# Minibinder variants against a Bacteroidota methyltransferase

The target is methylphosphotriester-DNA--protein-cysteine S-methyltransferase from Bacteroidota.

Target sequence: MFNTQDLYIINIYFPEESSDGFYNEPGIYPVSKLLSEMLAFSEKWQGNYYKGSWEFQFLTTLKELLSKENLKKFSIQLPTKDDQRLNAVTDRLRNQLHEKLTLENTAKESGMSVRSLTRLFQTKLHITFIQYIKMLRIIRAMELIKDTDLNMTEITYEVGYSNIAAFSNNFHQLTNMRPTEFRVMSRI

Starting binder: PPKFLRISVLYRKDKKGNLHLLPIPTEKEPTAADTGVEPYEKAITIEEIPISLKEAKKLFPGYKFN

A model of the two together, with the target as the first chain:
Amino acid sequence: MFNTQDLYIINIYFPEESSDGFYNEPGIYPVSKLLSEMLAFSEKWQGNYYKGSWEFQFLTTLKELLSKENLKKFSIQLPTKDDQRLNAVTDRLRNQLHEKLTLENTAKESGMSVRSLTRLFQTKLHITFIQYIKMLRIIRAMELIKDTDLNMTEITYEVGYSNIAAFSNNFHQLTNMRPTEFRVMSRI
Amino acid sequence: PPKFLRISVLYRKDKKGNLHLLPIPTEKEPTAADTGVEPYEKAITIEEIPISLKEAKKLFPGYKFN
């Protein structure tokens, strides 16, 4: 039960010195227990704090912690269903991401009609085949960014895009970050 | 002119005194900047402002206030 008379807002203004992909767009995020304690610790610091003070360092760490704790919210969650027929199709798709993937080719290779394949995705996953492939490619790209030193051109083609602009746009659409920004955030 | 990143935290106290933090909106171009900050020194500014429930609902329209 909350007392509405005790509602408060803390504003922390950081001078922008470098692009941090997490902060490129407005967002609303839950606050972890750790961030909550840091915010509570600093609530009486009203004023200006300059580089070299420990308050400046503390608040800078808080900013970085917020982004690191919420990187998992950039993860796209791929819909799943425990269905043997669906799993056979989706496993095949994961092994073929670098190739041209179409409903026709996938249906043929899976021993299904195009109509049956479309219905399978619609009824079991509630998304289209095309949207599923888009999500799967971006998820794979996120793995490659985190786990390898491949450049963005190499990653683009490895996950089945024909050009970097298309890859970057779709990556941003699904994750709210550019791929290069995601790499910076995911490493340190 | 320099731009600021704003991190805002909305919180309230329950009847037991426990703090309950609400989601944090972030903005690249905050409204009013602090005046009086030296132009060659970059400062982090922190302020705490009491806020009405009506104003909070305007700032966070998707958040459910209980």

Every structure and effect here is a computed prediction, with no laboratory measurement behind it.

## The binder's first strand

Changing leucine 10 to lysine is predicted to be severely damaging. Binder Leu10 rests against target Leu7, whereas the mutant cannot be placed reliably on the target. A charged side chain plausibly suits this nonpolar neighbour poorly. The starting design remains the incumbent, the best so far and the parent of the next mutant.

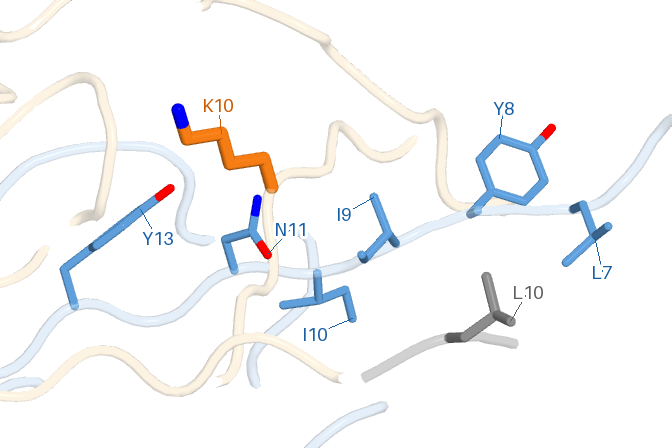
Leucine 10 (gray) to lysine (orange), overlaid on the earlier pose, with target residues including Leu7 and Ile9 in blue. Here and below, any dashes link polar atoms that lie close in one sampled model; only those that persist from model to model count as bonds in the text.

Together, isoleucine 7 to leucine, proline 30 to tyrosine and isoleucine 49 to valine are predicted to be tolerated, but bring no gain and are not kept. Binder positions 7 and 49 retain their backbone hydrogen bonds to target Ile12 and Ile9, although Leu7 of the binder no longer reaches target Tyr23 or Lys63. Loop position 30 makes no consistent contact either way.

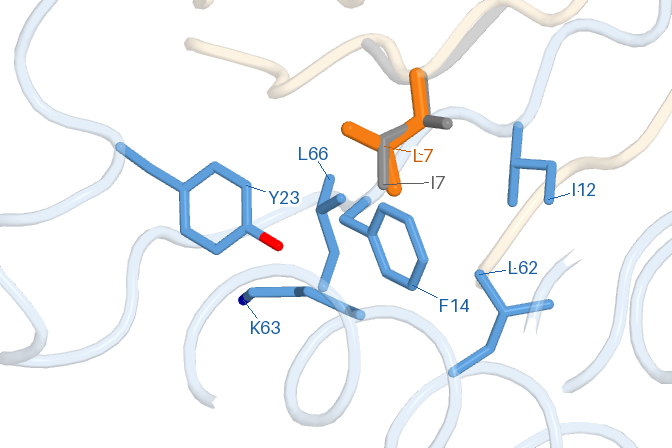
Isoleucine 7 to leucine near target Phe14, Tyr23, Lys63 and Leu66, with the old binder overlaid on the new pose.

Replacing arginine 6 with methionine is expected to hurt. Both side chains lie against target Tyr13, so the direct contact does not explain the result. Elsewhere, binder Ser8, Pro23 and Thr26 lose their packing with target Ile9, Tyr29 and Tyr23, respectively, which may reflect a looser fit.

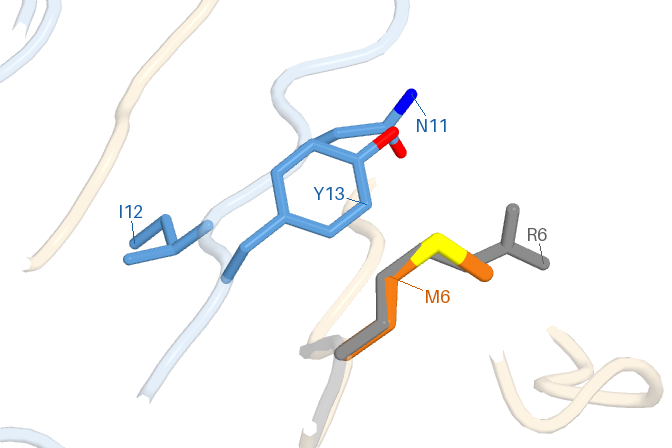
Arginine 6 to methionine beside target Asn11, Ile12 and Tyr13.

## The second and third strands and the loop between them

Threonine 26 to leucine, in the second strand, is predicted to be neutral. Threonine makes a backbone hydrogen bond with target Gly27 and touches target Tyr23. Leucine exchanges these for packing against target Tyr29 and Leu66, perhaps an even trade. The incumbent keeps threonine.

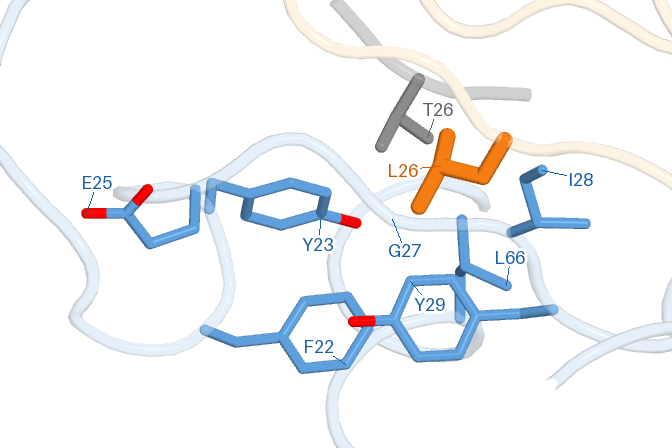
Threonine 26 to leucine among target Tyr23, Gly27, Tyr29 and Leu66.

The loop replacement glutamate 41 to leucine is expected to hurt, though with some doubt, and is left behind. Glutamate lies against target Tyr50, while leucine finds no lasting partner. Added hydrophobicity presumably offers little if the side chain is not buried.

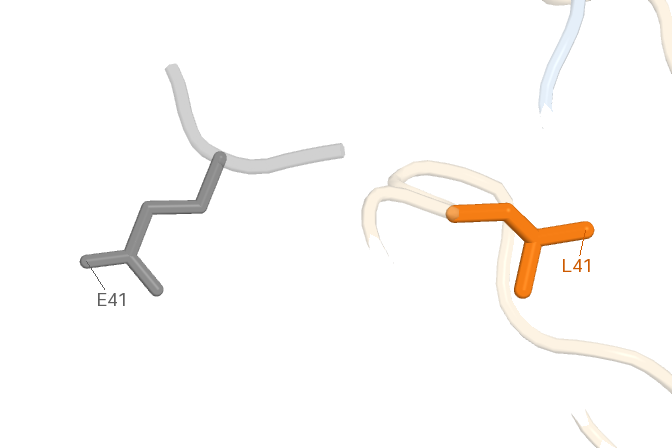
Glutamate 41 to leucine, with the old binder overlaid on the new pose.

Shortening glutamate 47 to aspartate, in the third strand, is predicted to be tolerated without displacing the incumbent. The backbone hydrogen bond to target Asn11 survives, but the side chain's hydrogen bonds and packing with target Asn11 and Tyr13 disappear. Those contacts seem dispensable in this setting.

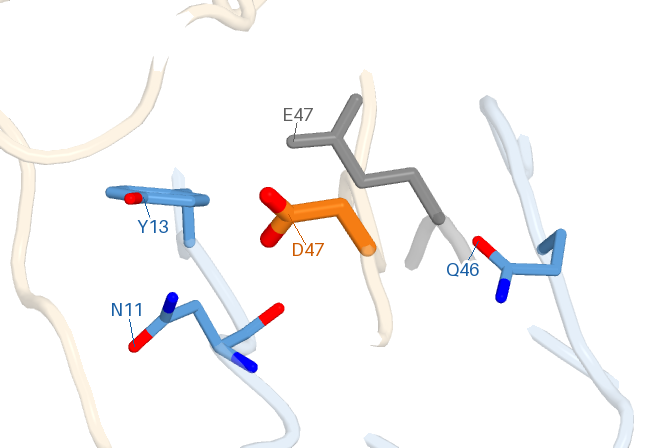
Glutamate 47 to aspartate near target Asn11, Tyr13 and Gln46.

Histidine 20 to glutamate is expected neither to help nor to hurt. Neither residue at this second-strand position engages the target consistently, which may be why the added charge matters little. Histidine stays.

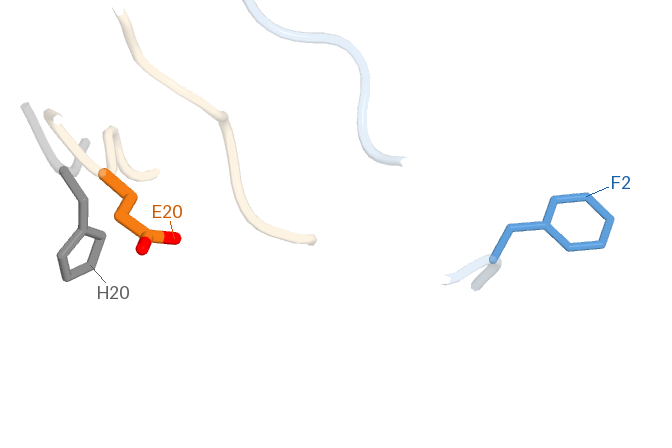
Histidine 20 to glutamate, shown with target Phe2.

Changing isoleucine 49 to arginine is predicted to be strongly advantageous, and this mutant becomes the incumbent. Binder Arg49 keeps the third strand's backbone hydrogen bond to target Ile9 and now also packs against that residue. No salt bridge to the target appears here, so arginine's long aliphatic stem may be what counts, reaching further than isoleucine or valine. Among other shifts, binder Leu10 also meets target Ile9, while binder Glu47 loses its hydrogen bond to target Tyr13.

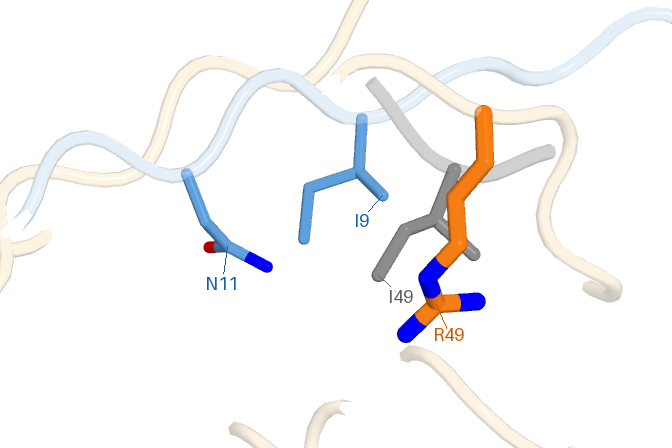
Isoleucine 49 to arginine beside target Ile9 and Asn11.

## Around the target's N-terminal strand

Combining tyrosine 11 to leucine, leucine 22 to methionine and isoleucine 51 to phenylalanine is expected to hurt badly. No dependable bound arrangement emerges. In the incumbent, first-strand Tyr11 covers target Tyr8 and Ile10, loop residue Ile51 fits against target Leu7, Tyr8 and Ile9, and second-strand Leu22 only grazes the target. Disturbed packing around target Tyr8 is a reasonable guess, but no single replacement can be blamed.

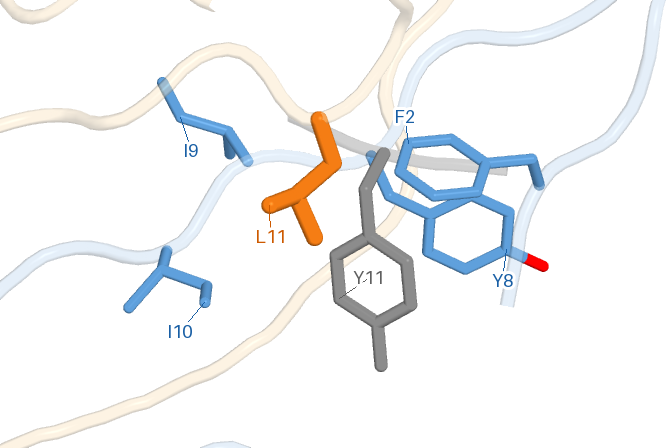
Tyrosine 11 to leucine near target Phe2, Tyr8, Ile9 and Ile10.

Glutamate 47 to serine is predicted to be damaging. Serine retains only the backbone hydrogen bond to target Asn11. Aspartate gives up the same side-chain contacts without a predicted cost, so their loss is an incomplete explanation. The negative charge may matter, or the position may be more sensitive now that binder Arg49 is present.

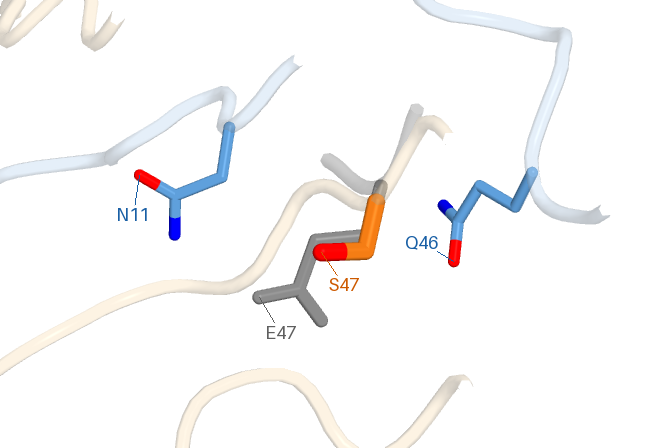
Glutamate 47 to serine near target Asn11 and Gln46, with the old binder overlaid on the new pose.

Enlarging valine 9 to leucine, in the first strand, is expected to hurt. Leucine keeps the backbone bond to target Ile10 and the contact with target Leu39, and even adds packing against Ile10. Further away, binder Ile24 parts from target Leu35, and binder Lys28 loses its salt bridge to target Glu16. The smaller, beta-branched valine may seat the strand better.

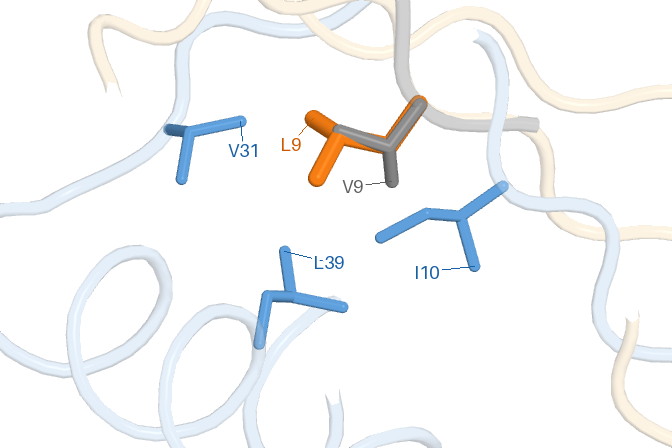
Valine 9 to leucine among target Ile10, Val31 and Leu39.

## The second strand and its surroundings

A mutant carrying arginine 12 to tyrosine, isoleucine 24 to proline and glutamate 47 to serine is predicted to be severely damaging. Binder Arg12 lies against target Phe2 and Leu7, whereas tyrosine makes only glancing contact. Proline, which has no backbone NH to donate, loses Ile24's hydrogen bond to target Tyr29 and its packing with target Val31, Leu35 and Leu66. Binder Ser47 again keeps only its backbone bond. Serine alone costs less, so one or both of the other replacements probably contribute.

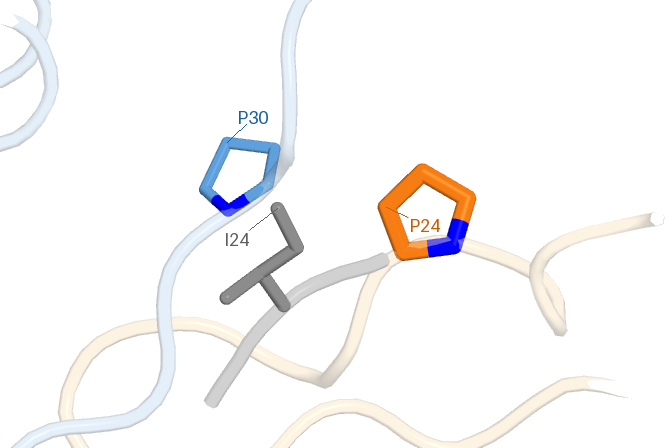
Isoleucine 24 to proline near target Pro30, with the old binder overlaid on the new pose.

Leucine 21 to proline, proline 25 to arginine and proline 39 to leucine are together expected to help, and all three join the incumbent. Binder Pro21 still touches target Val31 and Ser36 but no longer target Leu39. Binder position 25 skims target Gly27 and Ile28 as before, and loop position 39 stays against target Tyr13. Binder Lys28 gains packing with target Tyr23 and Asn24, and binder Tyr40 with target Asn48, while a few other contacts fade. The benefit may be indirect and cannot be assigned to one replacement.

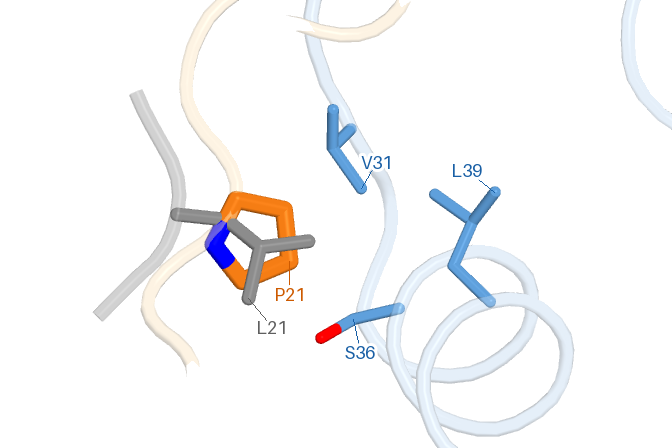
Leucine 21 to proline beside target Val31, Ser36 and Leu39.

Arginine 25 to lysine is predicted to be tolerated, with no net change, so arginine stays. Lysine preserves the positive charge and settles against target Ile28. Meanwhile, binder Glu48 comes close to the similarly charged target Glu43, which might offset that packing.

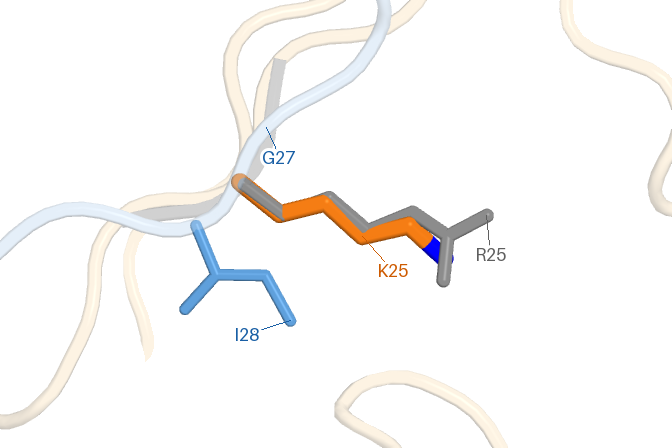
Arginine 25 to lysine beside target Gly27 and Ile28.

Replacing proline 23 with tyrosine is predicted to be advantageous, and the replacement is kept. Both residues only brush target Ile28, Tyr29 and Val31, so the local contacts offer no explanation. Binder Tyr63 newly meets target Ile28, while binder Lys13 loses a backbone bond to target Asp6, suggesting a wider adjustment of the fit.

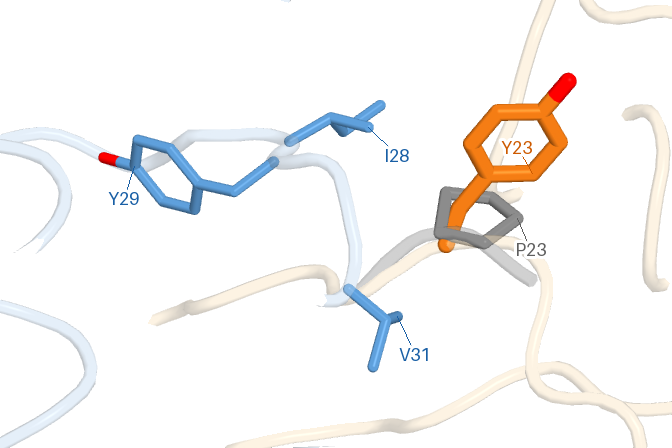
Proline 23 to tyrosine near target Ile28, Tyr29 and Val31.

## The interface as a whole

The best design carries Pro21, Tyr23, Arg25, Leu39 and Arg49. Its interface is confidently modelled and is predicted to be far better than that of the starting binder.

Final binder: PPKFLRISVLYRKDKKGNLHPLYIRTEKEPTAADTGVELYEKAITIEERPISLKEAKKLFPGYKFN

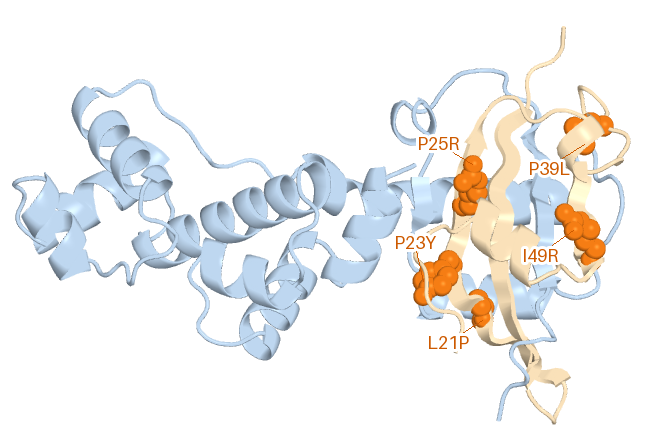
The final complex, with the target pale blue, the binder pale orange and side chains that differ from the start as orange spheres.

The predictions favor a binder that pairs with both edges of the target's N-terminal strand. Binder positions 5, 7, 9 and 11 make backbone hydrogen bonds along one edge, and positions 45, 47, 49 and 51 along the other. Binder Ile24 adds a pairing with target Tyr29. Nonpolar packing comes from binder Leu5, Ile7, Val9, Tyr11, Ile24, Ile44, Ile46 and Ile51, and binder Lys28 forms a salt bridge with target Glu16.

Among the binder's single replacements, the predictions favor arginine at 49 most strongly, followed by tyrosine at 23. They also favor keeping arginine at 6, compact valine at 9, nonpolar leucine at 10, an acidic residue at 47 and probably glutamate at 41. Binder Pro21, Arg25 and Leu39 are supported only as a set, while positions 20, 25 and 26 each accept an alternative.

The predictions argue against lysine at 10 above all, and against methionine at 6, leucine at 9 and serine at 47. Reshaping positions 11 and 51 together, or placing proline at the backbone-paired position 24, also looks risky, although that evidence comes only from combined replacements.